# An antibody Fv against ribosomal protein S27

The target is ribosomal protein S27 from Methylobacteriaceae, possibly a single domain of it.

Target sequence: MTGFLAVVLVCAAGIAGSDCSRDNALDMLVQPVAQVTECAQVGPVLATHLSLGPGEFYKVACERRKG

The site spans strands (Leu5, Leu26 to Pro32, Glu63, Arg64), a helical face (Val42, Val45, Leu46, His49) and loops (Arg22, Asp23, Leu50, Ser51, Arg65, Lys66).

Starting Fv: VH: QVQLVESGGGVVQPGRSLRLSCAASGFTFSIRGMHWVRQAPGKGLEWVAIIFGDGSNKYYADSVKGRFTISRDNSKNTLHLQMNSLRAEDTAIYYCARAISGYINDDSAYIIGVWGQGTTVTVSS VL: QSVLTQPPSVSEAPRQRVTISCSGSSSNIGSNDVNWYQQFPGKAPKLLIYYDDFRDSGVSDRFSGSKSGTSASLAISGLQSEDEAYYYCAARDSSRNAVVFGGGTKLTVL

Predicted starting complex, target first:
């Protein structure tokens, strides 16, 4: 089975985006998508509703789903 | 950090009503589907209801349809369960729970991620 | 009773591997993702695995999930005494438009 998971991470203020991961994120949302290109579409939609604190940011990772 | 704190449980007679509340903090409440799940003494988990992030769609377990109403107030970060016509079999710990997503009606809303510690409802004569 | 079927209990020695089965139907496990929860006595459940095999943040890689047809399994390797708990499987059931749970499995580490 193939497919992808869009992983939206809420990242702490003051860290580089490349340092924000599942292990240190403040919050994580995971949504299944059929195509890798849909990962980029999910982030902006969810971001319009995120309540980020000062200096916090989000990033989207796209992970291949395995069965 | 993420917290879900339930309140409103108690001891009531059959046929009466209770309203449960859940205060949410530490995350963006309005983009998450929310659930109530219950656990009778010494028994397993039983799903009760879901409400999606925008508040428009709600679904219920057959055992509570017509008697319970789930609702949310996104401006106060609160989830509610109005329980009417209570029966002895409704006796349980009631957990407030957060889905991993669920702003709109989609499959990810049915995956429960974070649980509160529960509030106890006892229905007995 | 519960819509999904789990053994009531399993046991295994420390450092060994155990599997917990979960059996459902085409309307739940057969068409929807399986999730797994750990519950210690007197505590709320905690998500371990979702989307069949995706470990939640902070969950040890000793826990793994798998699915085949209408059945799923949770495997725990390197068993430790702190793994003693109840384990529940769950899935959406499309015919009920609901979340359904297994009856729970008590794990004992001997």
């Amino acid at each position: 089975m193939t497919g992808f998971l869009a992983v939206v991470l809420v990242c702490a203020a003051g860290i580089a985006g490349s340092d924000c991961s599942r292990d240190n994120a403040l919050d994580m949302l995971v949504q299944p998508v059929a195509q890798v290109t849909e990962c980029a579409q999910v982030g902006p939609v969810l971001a319009t509703h995120l309540s980020l604190g000062p200096g916090e940011f989000y990033k989207v990772a796209c992970e291949r789903r395995k069965g | 950090q993420v917290q879900l704190v339930e309140s409103g449980g108690g001891v009531v007679q059959p046929g009466r009503s209770l309203r449960l509340s859940c205060a949410a903090s530490g995350f963006t409440f309005s983009i998450r589907g929310m659930h109530w799940v219950r656990q009778a003494p010494g028994k397993g988990l039983e799903w009760v209801a879901i409400i999606f992030g925008d508040g428009s769609n709600k679904y219920y377990a057959d055992s509570v349809k017509g008697r319970f109403t789930i609702s949310r107030d996104n401006s106060k970060n609160t989830l509610h369960l109005q329980m009417n016509s209570l029966r002895a079999e409704d006796t349980a710990i009631y957990y407030c729970a957060r889905a991993i997503s669920g702003y709109i009606n989609d499959d990810s809303a049915y995956i429960i991620g974070v649980w509160g510690q529960g509030t106890t409802v006892t229905v007995s004569s | 009773q519960s819509v999904l079927t789990q053994p009531p209990s399993v046991s295994e020695a420390p450092r060994q591997r155990v599997t917990i089965s979960c059996s459902g139907s085409s309307s739940n496990i057969g068409s929807n993702d399986v999730n797994w929860y750990q519950q210690f006595p007197g505590k709320a459940p905690k998500l371990l695995i979702y989307y069949d095999d995706f470990r939640d943040s902070g969950v040890s890689d000793r826990f793994s999930g798998s699915k085949s047809g209408t059945s799923a399994s949770l495997a725990i390797s390197g068993l430790q005494s702190e793994d003693e708990a109840y384990y529940y499987c769950a899935a959406r059931d499309s015919s009920r438009n609901a979340v359904v749970f297994g009856g729970g499995t008590k794990l004992t580490v001997l």

Binder residues are marked VH or VL and numbered sequentially along each chain, not by an antibody scheme. All structures and binding outcomes here are computed rather than measured. Each variant is compared with the parent, the best design so far. The first parent is the starting Fv, which cannot be placed reliably on the target.

## CDR-H3 and the VL loops

The VH Y103G variant's predicted grip on the target is about as tight as before. This CDR-H3 substitution removes an aromatic ring and frees the backbone. Neither version settles into a trustworthy position, so there are no contacts to compare. The parent keeps VH Tyr103.

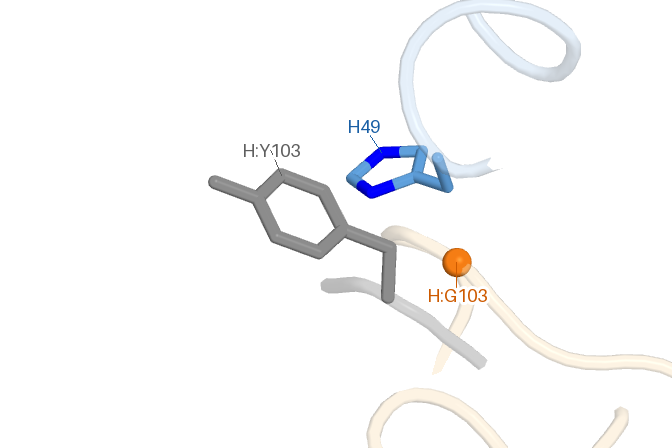
VH Y103G beside target His49, with the old side chain gray, the new one orange and the target blue. In every panel, a dashed line is a polar contact in that particular model; the description keeps to bonds found in a majority of the models.

Should VH D106P/VL S57G be made, recognition of the target is expected to improve. The Fv now takes up a defined position. VH Pro106 in CDR-H3 has no consistent target contact, and VL Gly57 in CDR-L2 only grazes target Arg22, Asp23 and Met28. Direct contacts therefore explain little. Proline may restrain its loop and glycine may allow a closer approach, but their effects cannot be separated. This variant becomes the parent.

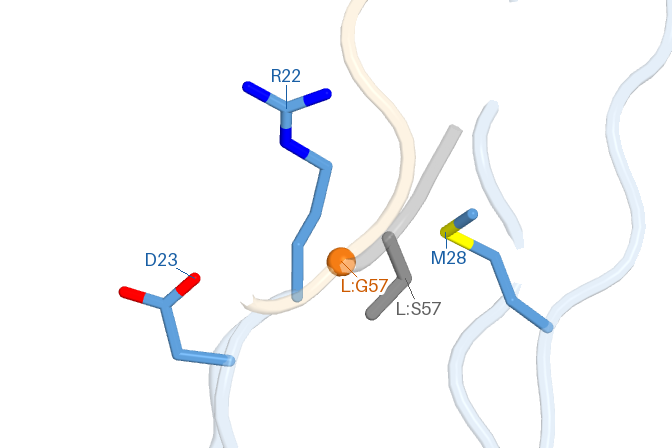
VL S57G with target Arg22, Asp23 and Met28.

Should the binder carry VH N105Q/VL D33Y, its predicted affinity will fall. In the parent, VH Asn105 in CDR-H3 rests against target Pro32, while VL Asp33 in CDR-L1 forms a salt bridge with target Arg65. Glutamine lengthens the first side chain, tyrosine removes the charge of the second, and the variant has no dependable placement. Losing the charge pair is a plausible cause, though either change could contribute. Neither is kept.

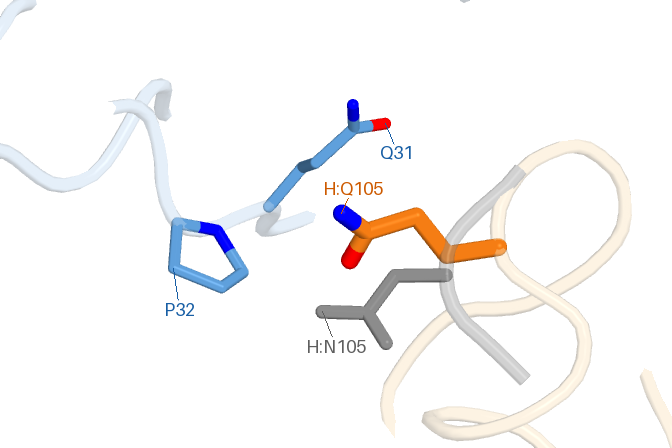
VH N105Q with target Gln31 and Pro32.

## The VH loops around target Asp27

As far as modelled binding goes, VH T28F/R32H is detrimental. In the parent's CDR-H1, VH Thr28 hydrogen-bonds to the side chain and backbone of target Ser51. VH Arg32 forms a salt bridge with target Asp27, hydrogen-bonds to the Met28 backbone and lies against Leu29.

In the variant, VH Phe28 meets target Val10, Asp27 and Leu50, with its backbone bonding to Asp27. VH His32 touches and hydrogen-bonds to Asp27 without a salt bridge. VH Ile31 moves from target His49 to Leu29, and VH Tyr103 leaves target Leu46. The interface seems to shift into a poorer arrangement despite the new contacts. The parent stays.

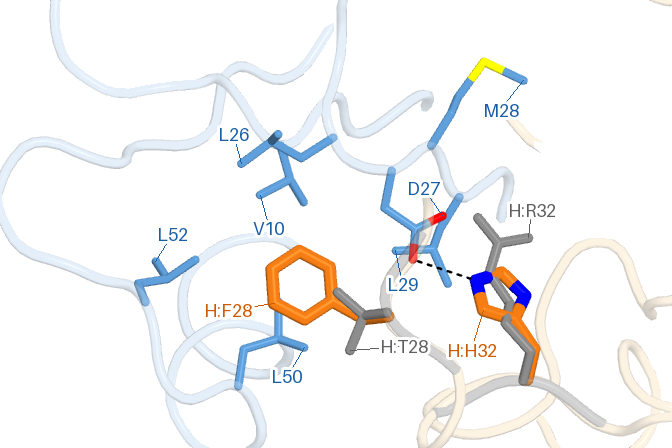
VH T28F/R32H, with the parent laid onto the new pose, near target Val10, Asp27, Met28, Leu29 and Leu50.

The VH R98K/Y103R variant is predicted to leave this binder far less able to bind the target. In the parent's CDR-H3, VH Arg98 also forms a salt bridge with target Asp27, and VH Tyr103 lies on target Leu46 and His49, hydrogen-bonding to the latter. The variant cannot be positioned with confidence. Lysine keeps the charge but lacks arginine's broad hydrogen-bonding group, while the new arginine brings charge to a largely nonpolar helical face. Either could be costly, and both are dropped.

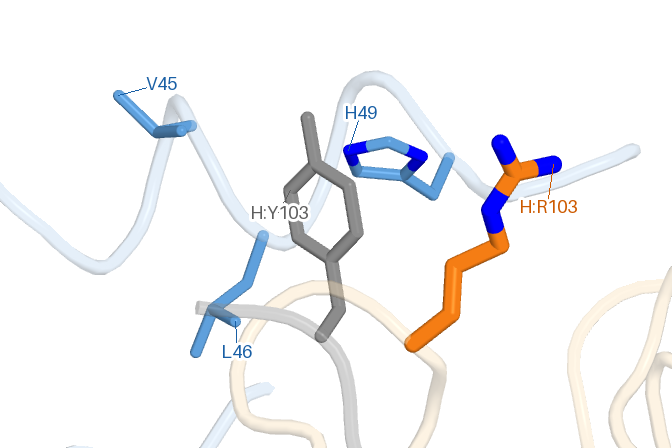
VH Y103R with target Val45, Leu46 and His49.

Should VH R32N be made, predicted recognition will deteriorate sharply. The Fv loses its defined placement, and here a single substitution is responsible. Asparagine is neutral and probably too short to span target Asp27, Met28 and Leu29 as arginine does. This fits the histidine variant and suggests that polarity alone is not enough. VH Arg32 stays.

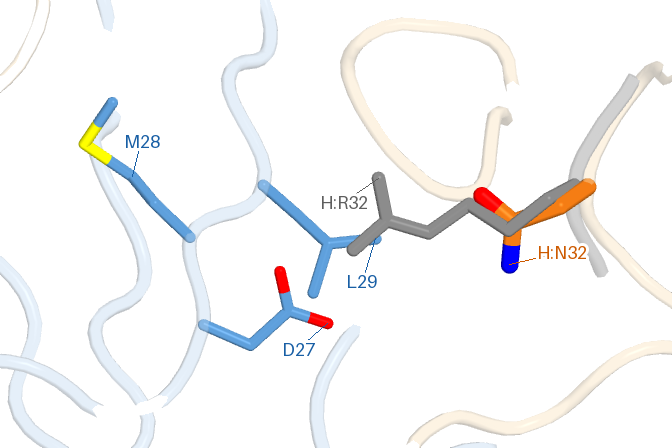
VH R32N, laid onto the parent's pose, with target Asp27, Met28 and Leu29.

## The VL contacts and the VH loops

The VL Y51F variant's computed grip is about the same as the parent's. Either ring at this CDR-L2 position sits against target Leu5, Val30 and Pro32. Packing against target Arg65 gives way to a hydrogen bond from the VL Phe51 backbone, and VH Ile104 loses contact with target Gln31. The ring appears to matter more than its hydroxyl on this nonpolar patch. With no clear gain, VL Tyr51 remains.

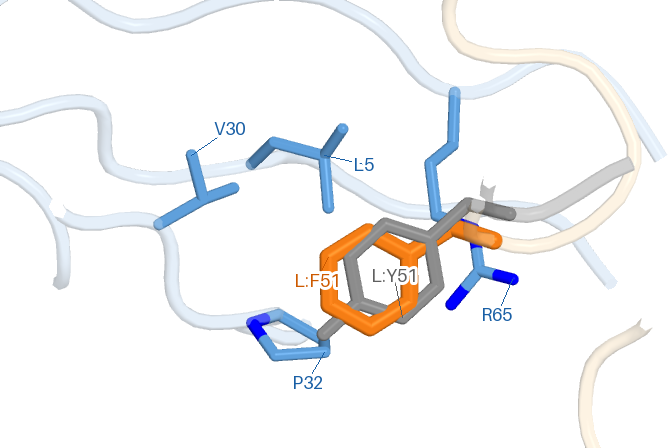
VL Y51F with target Leu5, Val30, Pro32 and Arg65.

Should the binder carry VH F27Y/VL D33N, its affinity is expected to fall. VH Phe27 in CDR-H1 only brushes target Asp27, whereas VL Asp33 pairs with target Arg65. The variant's position is uncertain. Asparagine preserves aspartate's size but not its charge, which again points toward the salt bridge, although the added hydroxyl on VH cannot be ruled out. The parent is unchanged.

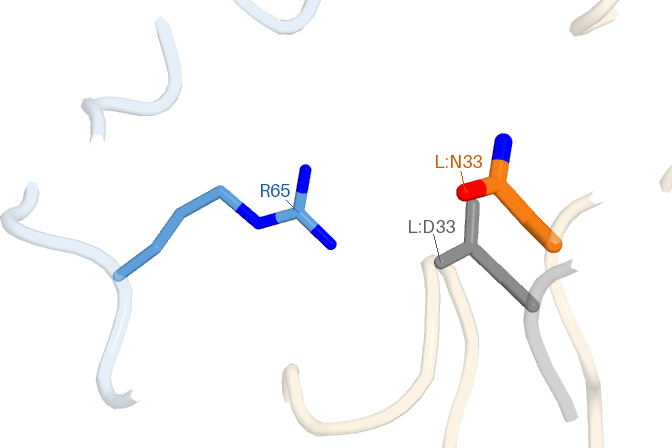
VL D33N with target Arg65.

For predicted binding, VH Y103W/VL R55D is strongly detrimental. Tryptophan puts a larger ring where VH Tyr103 meets the target helix. VL Arg55 in CDR-L2 bonds to target Arg22 through its own backbone, which aspartate could do in principle, but reversing the charge may disturb the loop. No reliable arrangement emerges to distinguish these explanations, and neither substitution is carried forward.

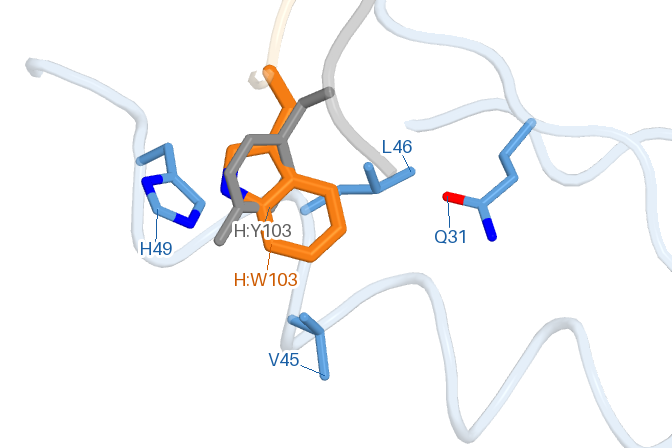
VH Y103W with target Gln31, Val45, Leu46 and His49.

## CDR-H3 between strand and helix

The VH I100L variant is predicted to leave the binder better able to bind the target. VH Ile100 only skims target Met28, Leu29 and Val30. Leucine rests against Val30 and makes a backbone-to-backbone hydrogen bond with it. Moving the side-chain branch away from the main chain may let the loop draw closer to the strand.

Elsewhere, VL Tyr50 gains a hydrogen bond to target Arg22 and contact with Met28. VL Phe54 trades target Arg22 for Arg65, and VH Tyr103 loses target Leu46. This variant becomes the parent.

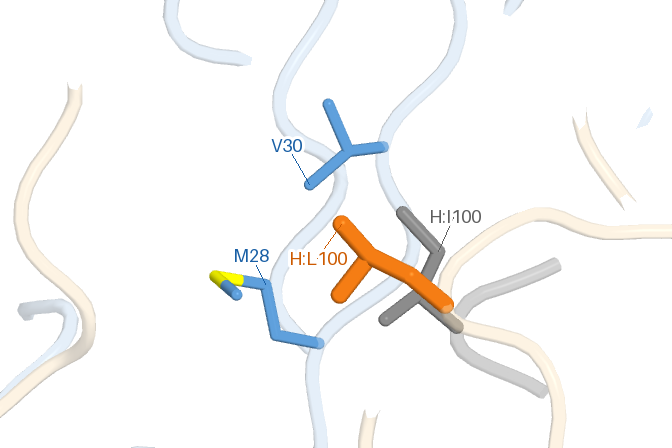
VH I100L with target Met28 and Val30.

With VH Y103P/I111V, recognition is expected to improve. VH Pro103 sits on target Leu46, whereas the tyrosine touches His49. VH Gly102, through its backbone, and VH Ser108 gain hydrogen bonds to target Gln31, and VL Tyr50 reaches target Leu5. Proline may shape CDR-H3 while offering the helix a compact nonpolar surface. Neither residue at VH 111 holds a target contact, but an indirect contribution remains possible. Both substitutions enter the parent.

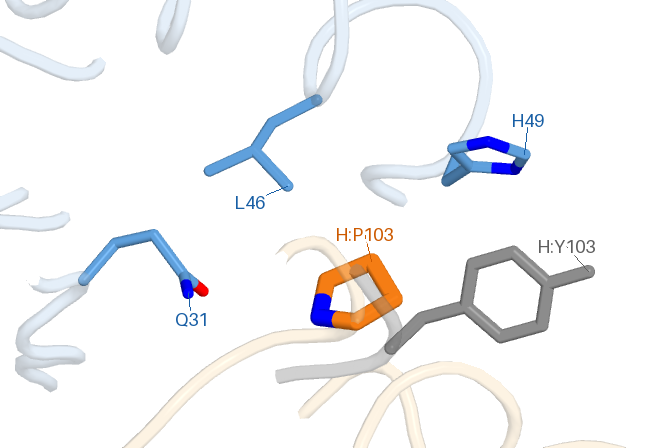
VH Y103P with target Gln31, Leu46 and His49.

## The flanks at target Arg65 and His49

Should the binder carry VL D33N/F54G, its predicted affinity will fall steeply. The salt bridge to target Arg65 disappears, leaving VL Asn33 in only glancing contact with target Met1 and Arg65. VL Phe54 in CDR-L2 covers target Leu5, Glu63 and Arg65, while glycine makes no lasting contact. Removing charge pairing and aromatic packing together probably loosens this flank. The parent is retained.

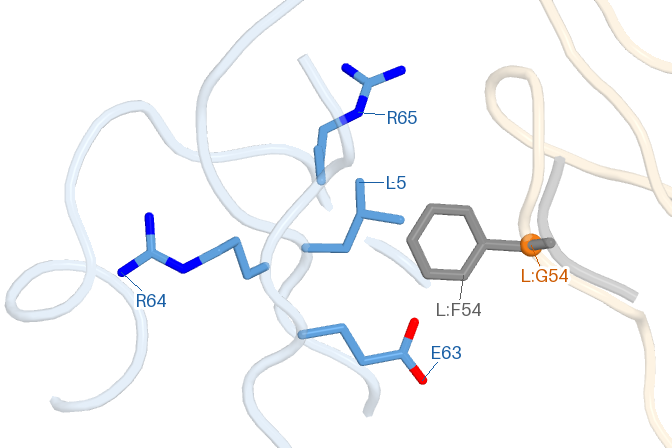
VL F54G with target Leu5, Glu63, Arg64 and Arg65.

As far as computed binding goes, VH I31D/I104N is highly detrimental. VH Asp31 in CDR-H1 preserves contact with target His49 and adds a hydrogen bond. In CDR-H3, however, VH Asn104 gives up isoleucine's packing against target Gln31, Val42 and Val45. The VH Arg32 salt bridge and the VH Gly102 bond to target Gln31 also go. A polar amide probably suits the valines poorly, though its effect is not isolated. The variant is set aside.

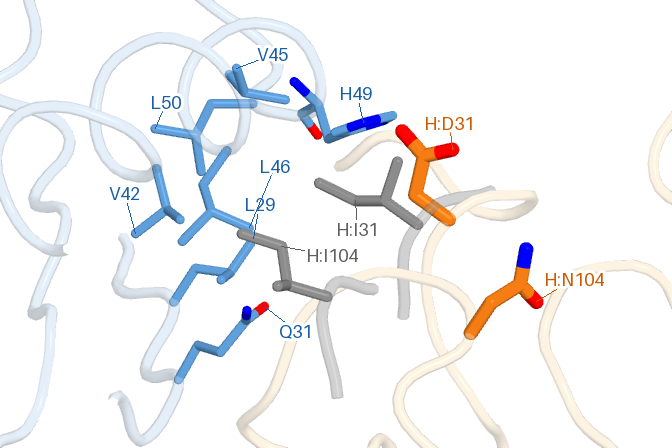
VH I31D/I104N with target Gln31, Val42, Val45, His49 and neighbours.

The VH G26S/T28S variant is predicted to leave the binder about as able to bind as before. VH 26 in CDR-H1 just grazes target Asp27 either way. VH Ser28 bonds to the target His49 backbone, replacing threonine's contacts with Leu50 and the Ser51 backbone. VL Tyr50 loses target Leu5, and the VH Arg32 salt bridge drops out too, hinting that this arginine's value extends beyond charge pairing. The parent stays.

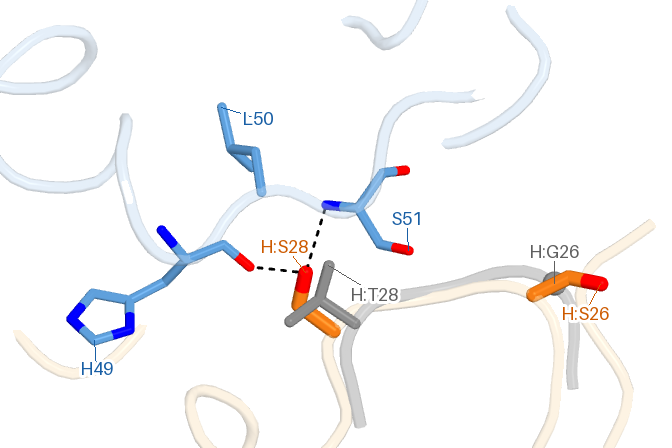
VH G26S/T28S with target His49, Leu50 and Ser51.

## The strand from target Val30 to Pro32

The VH G102S/N105D variant's modelled grip is much looser than before. VH Ser102 touches and hydrogen-bonds to target Gln31, replacing glycine's backbone bond, while VH 105 remains marginal. Along the same loop, VH Leu100 loses its backbone bond to target Val30, and VH Ser108 loses target Gln31 and Pro32. The added side chain or the new charge may distort CDR-H3. Neither is kept.

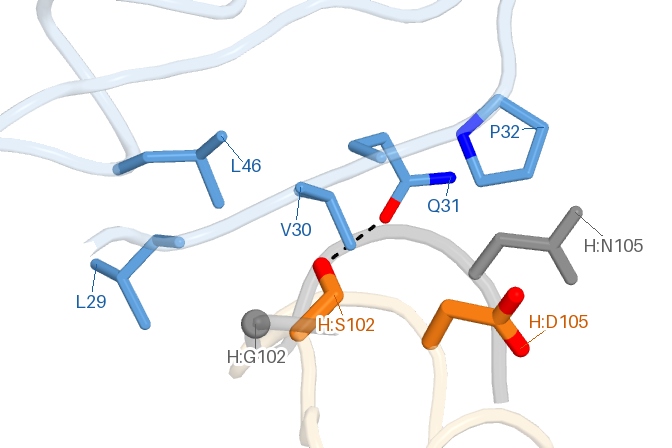
VH G102S/N105D with target Leu29, Val30, Gln31, Pro32 and Leu46.

Should VH L100Y/VL Y51W be made, recognition is predicted to deteriorate severely. In the parent, VH Leu100 and VL Tyr51 both press against target Val30. Enlarging both may overcrowd this shared spot, but the variant has no credible placement in which to check that. The parent stands.

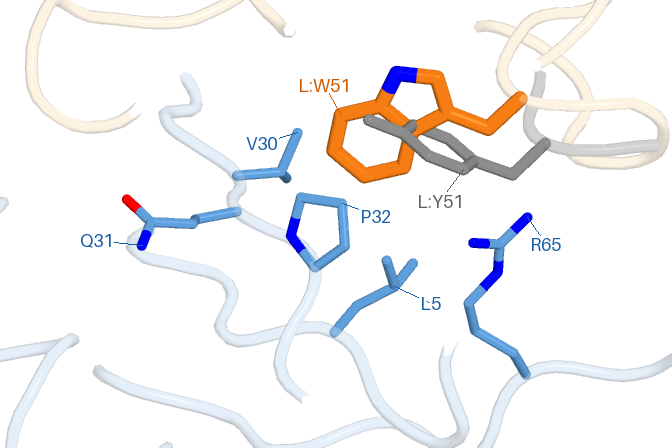
VL Y51W with target Leu5, Val30, Gln31, Pro32 and Arg65.

## The whole interface

The best design carries VH I100L/Y103P/D106P/I111V and VL S57G. Its predicted binding is far better than that of the starting Fv, with moderate confidence in the interface.

Final Fv: VH: QVQLVESGGGVVQPGRSLRLSCAASGFTFSIRGMHWVRQAPGKGLEWVAIIFGDGSNKYYADSVKGRFTISRDNSKNTLHLQMNSLRAEDTAIYYCARALSGPINPDSAYVIGVWGQGTTVTVSS VL: QSVLTQPPSVSEAPRQRVTISCSGSSSNIGSNDVNWYQQFPGKAPKLLIYYDDFRDGGVSDRFSGSKSGTSASLAISGLQSEDEAYYYCAARDSSRNAVVFGGGTKLTVL

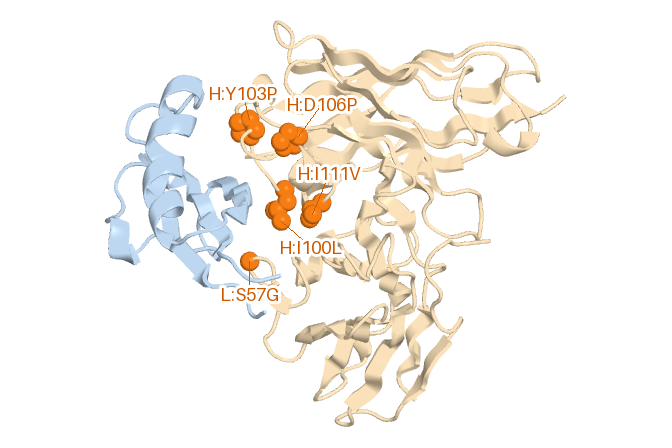
The final complex, with the target pale blue, the binder pale orange and side chains that differ from the start as orange spheres.

The predictions favor a CDR-H3 that follows the target strand closely, with leucine at VH 100 against Val30, and VH Gly102 and Ser108 bonding to target Gln31. Toward the helix, they favor nonpolar VH Pro103 and Ile104. Around target Asp27, they favor arginine at VH 32 and, less certainly, VH 98. On VL, they favor Asp33 opposite target Arg65 and aromatic rings at 50, 51 and 54 around target Leu5.

Phenylalanine at VL 51 and serines at VH 26 and 28 appear tolerated. The predictions argue against shortening VH Arg32, neutralizing VL Asp33, stripping the ring from VL 54, making VH 104 polar or adding bulk around target Val30 and Gln31. Apart from VH Arg32, these cautions rest on paired substitutions, so each position's share remains an inference.